# Nanobody mutations against an IS110-like transposase domain

The target was a transposase IS110-like N-terminal domain-containing protein from Oscillospiraceae.

Target sequence: MNPLYVGIDISSSSNVVYFMKPDGTKHSCFPVSNSLDGARLLSNRIVSAITSESLTDLIIGLEATSVYGDSLVCFLREDGNLAPYNKKIHSIPTRLKSSWMLT

Starting nanobody, numbered sequentially along the chain: QVQLVESGGGLVQAGGSLRLSCAASGFTVSTDNMYWYRQAPGKEREWVAAIYRDDDETRYADSVKGRFTISRDNAKNTVYLQMNSLKPEDTAVYYCNVYYQSGSDDGERYWGQGTQVTVSA

Predicted starting complex, target first:
Amino acid sequence: MNPLYVGIDISSSSNVVYFMKPDGTKHSCFPVSNSLDGARLLSNRIVSAITSESLTDLIIGLEATSVYGDSLVCFLREDGNLAPYNKKIHSIPTRLKSSWMLT
Amino acid sequence: QVQLVESGGGLVQAGGSLRLSCAASGFTVSTDNMYWYRQAPGKEREWVAAIYRDDDETRYADSVKGRFTISRDNAKNTVYLQMNSLKPEDTAVYYCNVYYQSGSDDGERYWGQGTQVTVSA
Repeated sequence: MNPLYVGIDISSSSNVVYFMKPDGTKHSCFPVSNSLDGARLLSNRIVSAITSESLTDLIIGLEATSVYGDSLVCFLREDGNLAPYNKKIHSIPTRLKSSWMLT
Repeated sequence: QVQLVESGGGLVQAGGSLRLSCAASGFTVSTDNMYWYRQAPGKEREWVAAIYRDDDETRYADSVKGRFTISRDNAKNTVYLQMNSLKPEDTAVYYCNVYYQSGSDDGERYWGQGTQVTVSA
């Protein structure tokens, strides 16, 4: 398993996305809007990072129980753009989410 | 300019085999991840197979695992999809795809025109 780690901090207006490499170092951090355009941007950025870092797997952590998180999870699960990467999507408790995103 | 041209589709009876080809130009197939997708009528395009650039690792959708094999021929700059034990549910337009990334810039996905595969009962 050689994953890109994606942490998503969900809010009502926008989301902050963190990419982390398998060695624990930060790749990037950027906002995405809470819209279909934001979800498509996130999908494209994932493919860009996973390709450039020669990774093959995808681990995504976010709050799946919020209204905004539920929509994004649905999009990411069904996104054929991400299907090749053996993606796993996890609901992260708020306490652990902060730890994930700060690393 | 990156271009992909699929060929090898056709009509085949269930249990039969076909080999699809994807001829690439404007880039070298050995240096980029290559993918096959398919789209059945009235359905969304779905991923079928991948071959990764670094160690030629391959992956397959569960629905085709054990029946389909992706490969590449660097001398011909071509990617193949060998499809065995075909089923009617494999009927679709098959597309090859590359996510091409030049230098430090964000890359782009390029698609071929597709090739029709029809599997009769």

All structures and binding effects described here were predicted, not measured.

## Arginine 109 to lysine

In the starting nanobody, the initial reference, Arg109 of CDR3 hydrogen-bonded to both the side chain and backbone of the target's Asn81. I looked at lysine here, and the predicted call was much weaker binding. The mutant could not be placed reliably on the target. Lysine keeps the charge, so arginine's branched guanidinium group, with its spread of hydrogen-bond donors, probably mattered.

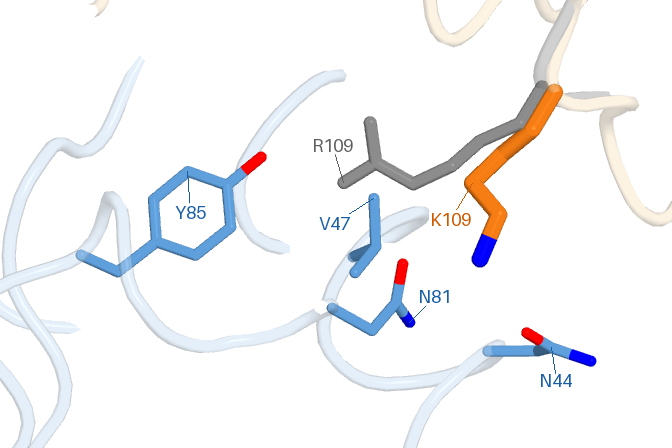
Arginine 109 to lysine overlaid on the reference pose, with the old side chain gray, the new one orange, and target Asn44, Val47, Asn81 and Tyr85 blue. The close-ups each come from a single predicted structure, whose polar contacts are dashed; some don't hold up in repeat predictions, and the text doesn't count them.

## Arginine 59 to tyrosine

Arg59 in CDR2 formed a salt bridge with the target's Asp57, and both packed against and hydrogen-bonded to target Thr56. Predicted binding deteriorated sharply with tyrosine, and no dependable complex emerged. A neutral ring can pack, but it cannot supply the countercharge that Asp57 seemed to need.

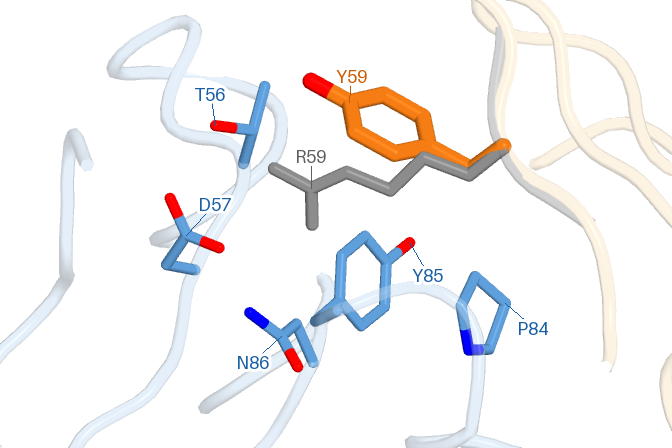
Arginine 59 to tyrosine overlaid on the reference pose, near target Thr56, Asp57 and Asn86.

## Arginine 109 to threonine

This mutation put a small polar residue in place of the CDR3 arginine bonded to target Asn81. It severely compromised predicted affinity, leaving the binding geometry uncertain. Threonine can hydrogen-bond, but its hydroxyl probably sat too close to the nanobody's backbone to reach the same partner.

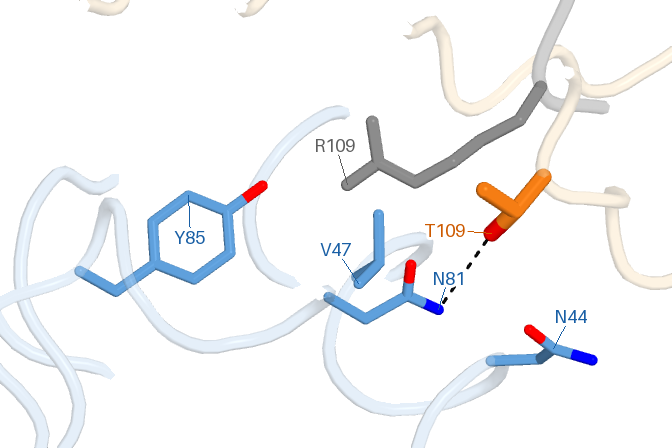
Arginine 109 to threonine, with target Val47, Asn81 and Tyr85.

## Arginine 109 to glycine

Glycine removed the side chain that contacted target Asn81 altogether. The predicted call was a large reduction in binding, without a trustworthy placement. Besides giving up those hydrogen bonds, glycine may have loosened CDR3.

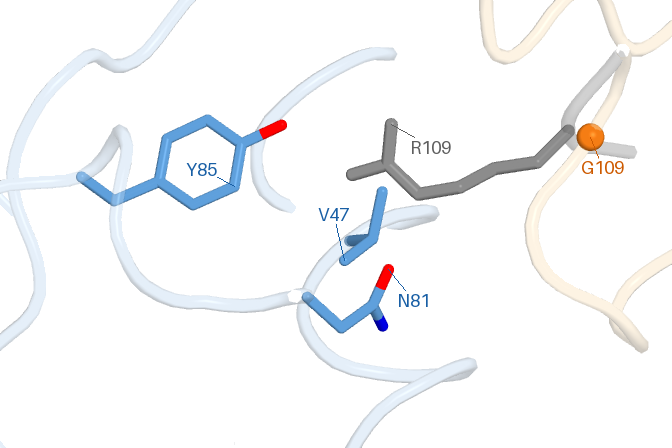
Arginine 109 to glycine overlaid on the reference pose, near target Val47, Asn81 and Tyr85.

## Arginine 59 to leucine

Leucine replaced the CDR2 arginine that lay against target Thr56 and paired with Asp57. Modelled binding became far worse, and the complex was poorly defined. Leucine offers a hydrocarbon surface like arginine's stem, which suggested that packing without the charged, hydrogen-bonding tip was insufficient.

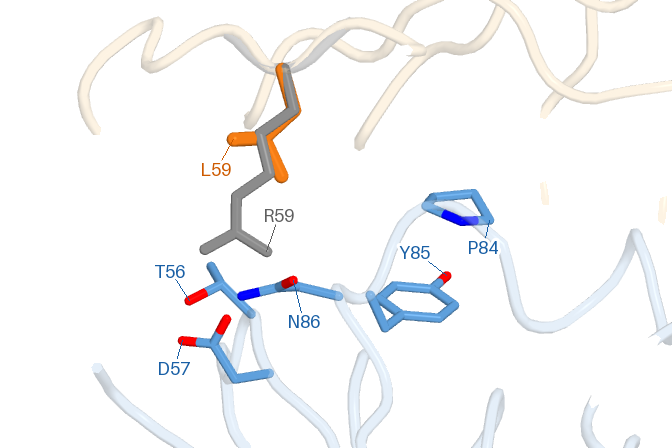
Arginine 59 to leucine overlaid on the reference pose, near target Thr56, Asp57 and Pro84.

## Glutamine 101 to leucine

Gln101 in CDR3 hydrogen-bonded to Ser48 on a target helix. Mutating it to leucine boosted predicted affinity, and this mutant became the reference. Leu101 gave up the hydrogen bond and packed against target Thr51 and Ser52. An exposed hydrogen bond often earns little because water competes for it, so covering the helix surface was plausibly the better trade.

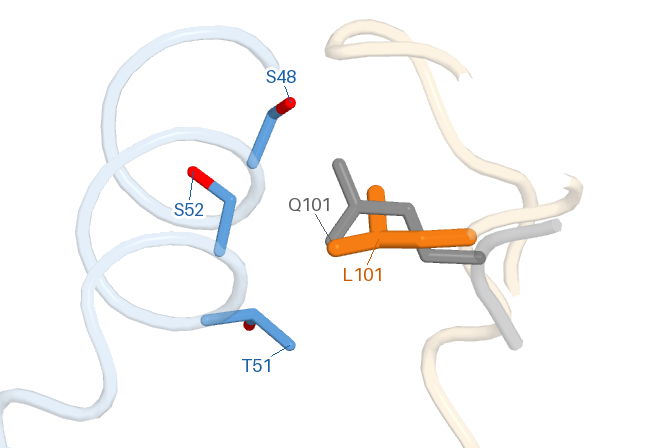
Glutamine 101 to leucine, with target Ser48, Thr51 and Ser52.

## Tyrosine 35 to threonine

Tyr35 in CDR1 rested against the target's loop residues Pro84 and Tyr85 and hydrogen-bonded to the latter. With threonine, the predicted call was weaker binding than the Leu101 reference. Thr35 still touched Pro84 but lost Tyr85 entirely, apparently because it was too short to span both residues.

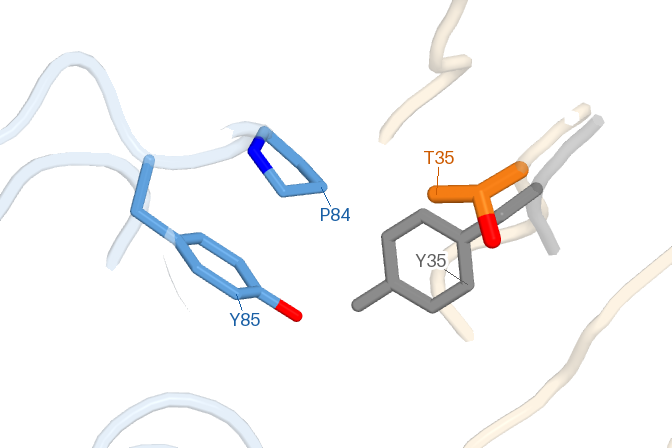
Tyrosine 35 to threonine, with target Pro84 and Tyr85.

## Arginine 59 to histidine

In the Leu101 reference, the nanobody's Arg59 packed against target Thr56, bonded to its backbone and formed the salt bridge with Asp57. Computed binding deteriorated greatly with histidine, and no convincing arrangement was found. Histidine is shorter and mostly uncharged at neutral pH, probably making it a poor partner for the aspartate.

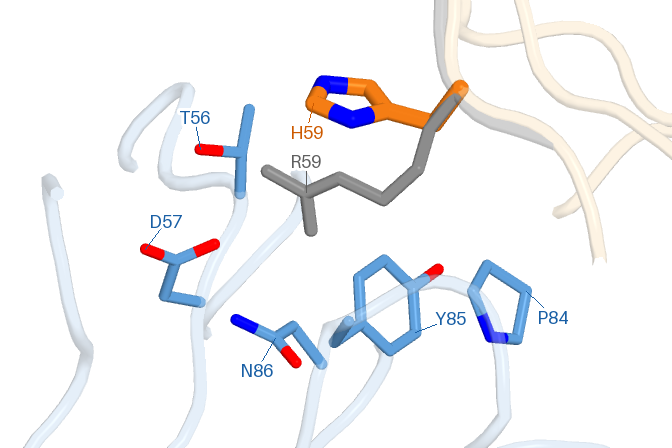
Arginine 59 to histidine overlaid on the reference pose, near target Thr56, Asp57 and Asn86.

## Tyrosine 35 to arginine

Here a long, charged side chain replaced the CDR1 ring that contacted target Pro84 and Tyr85. The mutation badly compromised predicted affinity, and the nanobody's position became uncertain. Together with threonine, this suggested that the patch favored a broad aromatic face. Burying a charge there may have added a further cost.

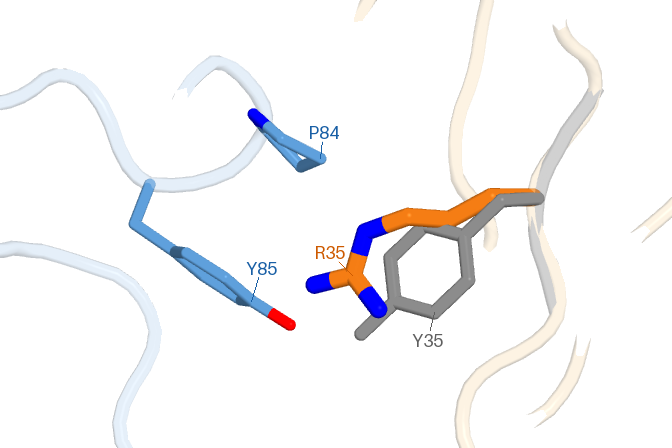
Tyrosine 35 to arginine overlaid on the reference pose, near target Pro84 and Tyr85.

## Glycine 107 to asparagine

Gly107 in CDR3 only grazed the target's Ser48. For asparagine, the predicted call was reduced binding. Asn107 made a new hydrogen bond to Ser48, but the backbone of the nanobody's Asp105 lost its bond to that same serine. The mutation therefore seemed to exchange one partner for another, perhaps while disturbing a loop shape that glycine allowed.

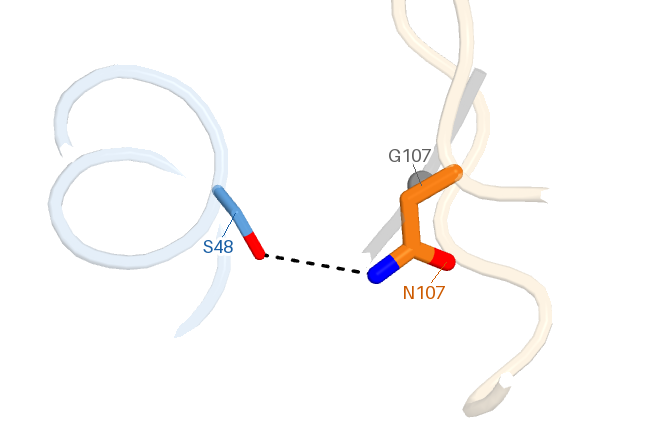
Glycine 107 to asparagine, with target Ser48.

## Tyrosine 99 to isoleucine

Tyr99 in CDR3 lay against Val47, Ser48 and Thr51 of the target helix. Predicted binding fell steeply with isoleucine, and the modelled complex was unreliable. Being hydrophobic was apparently not enough, as a shorter, branched side chain could hardly cover the helix the way a flat ring did.

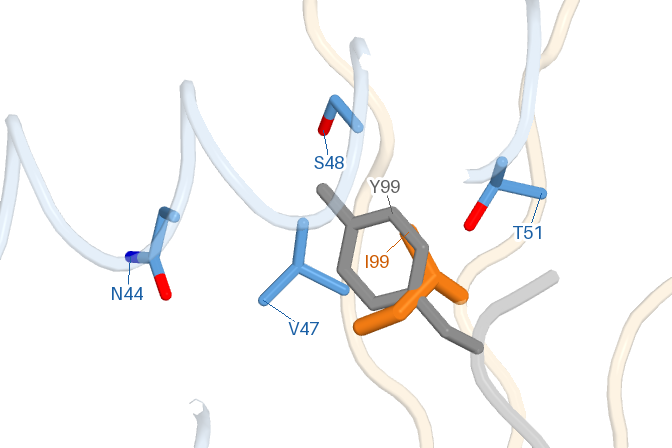
Tyrosine 99 to isoleucine, with target Asn44, Val47, Ser48 and Thr51.

## Arginine 53 to glutamine

Arg53 in CDR2 hydrogen-bonded to the target's Ser54 and to the backbone of Thr51 and Ser52, at the end of the helix. The glutamine mutation greatly compromised predicted affinity and gave no clear binding mode. Exposed carbonyls at a helix's C-terminal end suit a positive donor, and a shorter, neutral amide probably could not serve them as well.

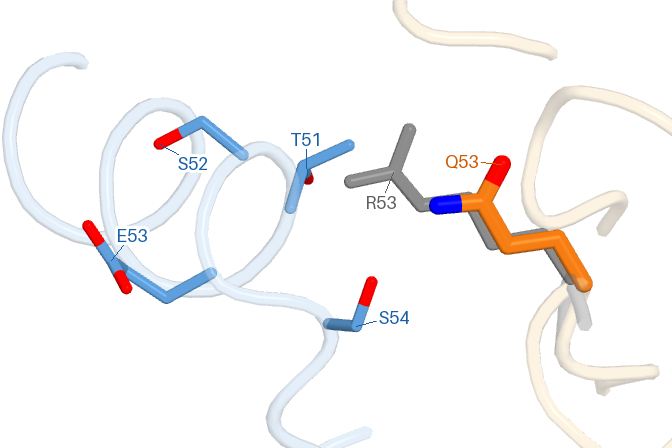
Arginine 53 to glutamine overlaid on the reference pose, near target Thr51, Ser52, Glu53 and Ser54.

## Arginine 59 to proline

Proline took the place of the CDR2 arginine that engaged target Thr56 and Asp57. The predicted call was far weaker binding, with no credible docked structure. Like the other replacements here, it lacked arginine's long, charged side chain, and its ring may also have distorted the local backbone.

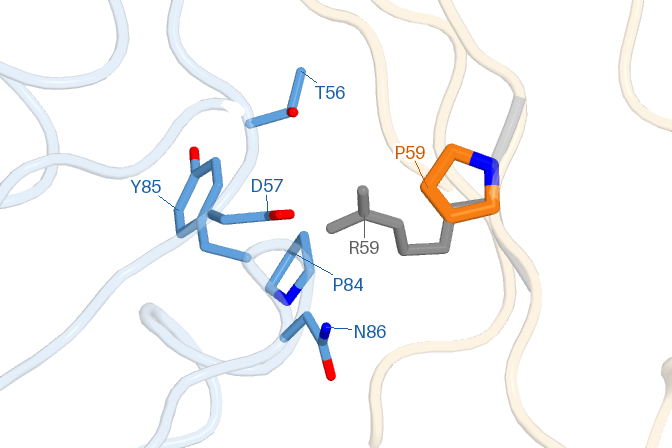
Arginine 59 to proline overlaid on the reference pose, near target Thr56, Asp57 and Pro84.

## Arginine 53 to asparagine

This mutant put a short amide where the nanobody's arginine had reached target Thr51, Ser52 and Ser54. Modelled binding deteriorated drastically, and the interface could not be established. As with glutamine, the likely explanation was the loss of reach and positive charge at the helix end.

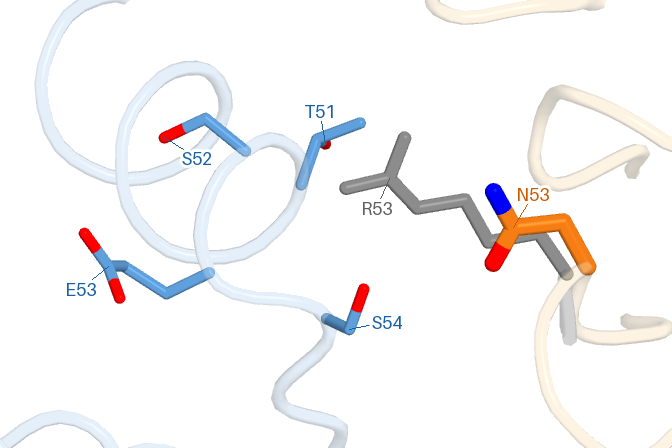
Arginine 53 to asparagine overlaid on the reference pose, near target Thr51, Ser52, Glu53 and Ser54.

## Tyrosine 99 to phenylalanine

Phenylalanine removed just the hydroxyl from the CDR3 ring on target Val47, Ser48 and Thr51. The mutation boosted predicted affinity and joined Leu101 in the reference. Phe99 kept Val47 and Ser48 but touched Asn44 instead of Thr51. New packing also appeared between the nanobody's Arg59 and target Asn86, Leu101 and target Ser48, and Asp106 and target Arg45. Given the isoleucine result, the ring seemed to be the useful part, and shedding a hydroxyl with no target partner may have let it settle better.

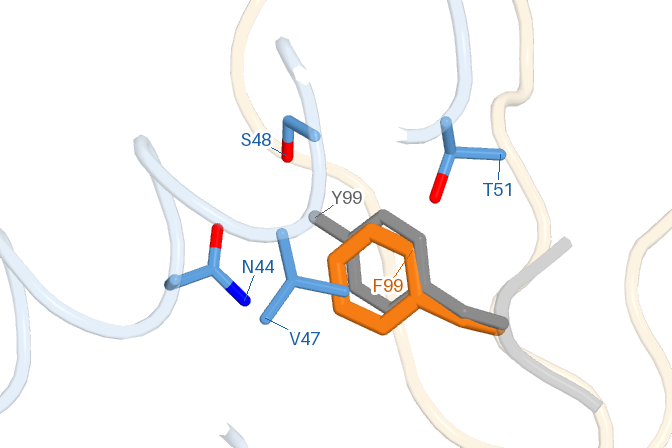
Tyrosine 99 to phenylalanine, with target Asn44, Val47, Ser48 and Thr51.

## Arginine 109 to glycine, with Phe99 and Leu101

In the updated reference, the nanobody's Arg109 still bonded to the side chain and backbone of target Asn81. The predicted call for glycine in this background was much weaker binding, again with no reliable placement. The added packing elsewhere in CDR3 apparently could not compensate for the arginine.

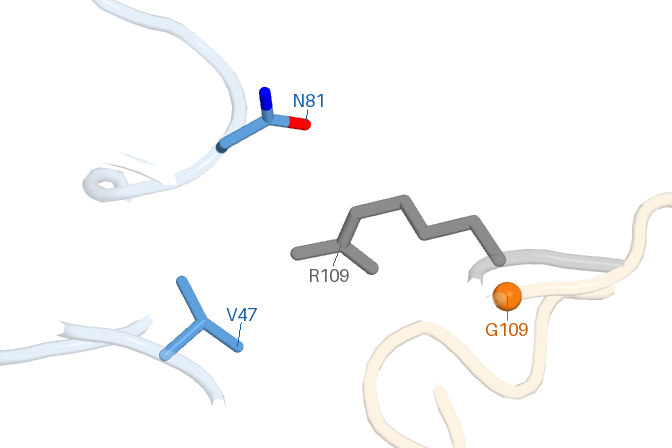
Arginine 109 to glycine overlaid on the reference pose, near target Val47 and Asn81.

## Tyrosine 52 to phenylalanine

Tyr52 in CDR2 packed against target Thr56 and Tyr85 and hydrogen-bonded to the backbone of Pro84. Predicted binding improved with phenylalanine, and the mutation was kept. Phe52 preserved the packing but lost the hydrogen bond, and neighboring Arg53 lost its bond to the target's Ser52 backbone. These losses did not explain the gain, although a ring without a hydroxyl may have been cheaper to bury.

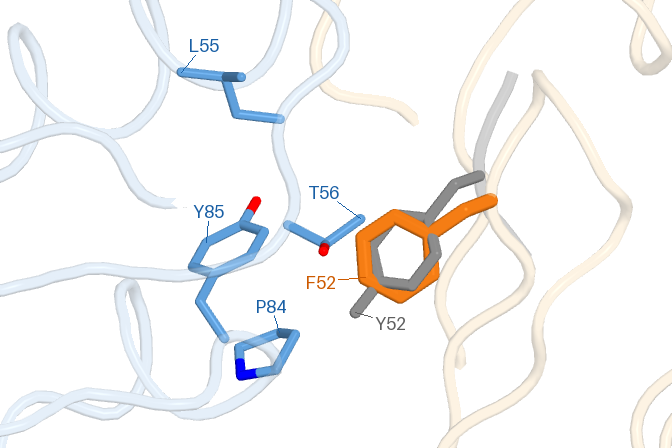
Tyrosine 52 to phenylalanine, with target Leu55, Thr56, Pro84 and Tyr85.

## What the predictions favored for this target

The best design combined glutamine 101 to leucine, tyrosine 99 to phenylalanine and tyrosine 52 to phenylalanine. It had a confidently modelled interface and was predicted to bind far better than the starting nanobody.

Final sequence: QVQLVESGGGLVQAGGSLRLSCAASGFTVSTDNMYWYRQAPGKEREWVAAIFRDDDETRYADSVKGRFTISRDNAKNTVYLQMNSLKPEDTAVYYCNVFYLSGSDDGERYWGQGTQVTVSA

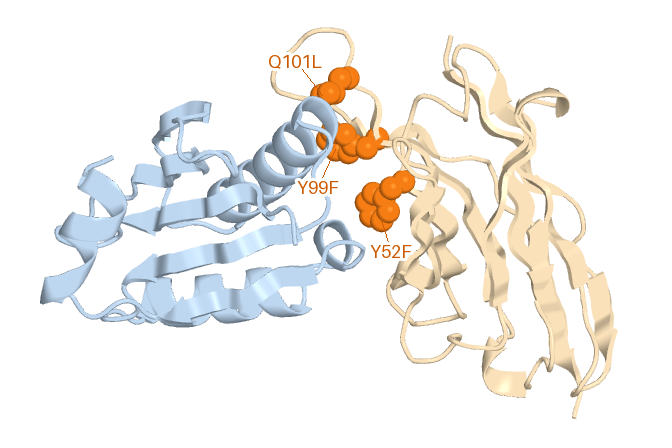
The whole final complex, with the target pale blue, the nanobody pale orange and the mutated side chains as orange spheres.

The predictions favored arginine at the nanobody's polar anchors: Arg53 at the helix end by target Thr51 and Ser54, Arg59 against Thr56 and Asp57, and Arg109 at Asn81. Every replacement tried at these positions was heavily disfavored, even lysine at 109.

For packing, they favored nonpolar side chains, with Phe99 and Leu101 along the target helix from Asn44 to Ser52, and Phe52 against target Thr56 and Tyr85. Position 35 did best with its original tyrosine over target Pro84 and Tyr85, and position 107 with glycine, whose backbone bonded to target Asn44 and Ser48 in the final model. The nanobody's Tyr37, Trp47, Asp54, Asp105 and Asp106 also made contacts, including a salt bridge from Asp106 to target Arg45, but were never varied.

The changes to avoid, on these predictions, were replacing the anchoring arginines, removing the ring at 35 or 99, and adding a side chain such as asparagine at 107 for the sake of a new hydrogen bond.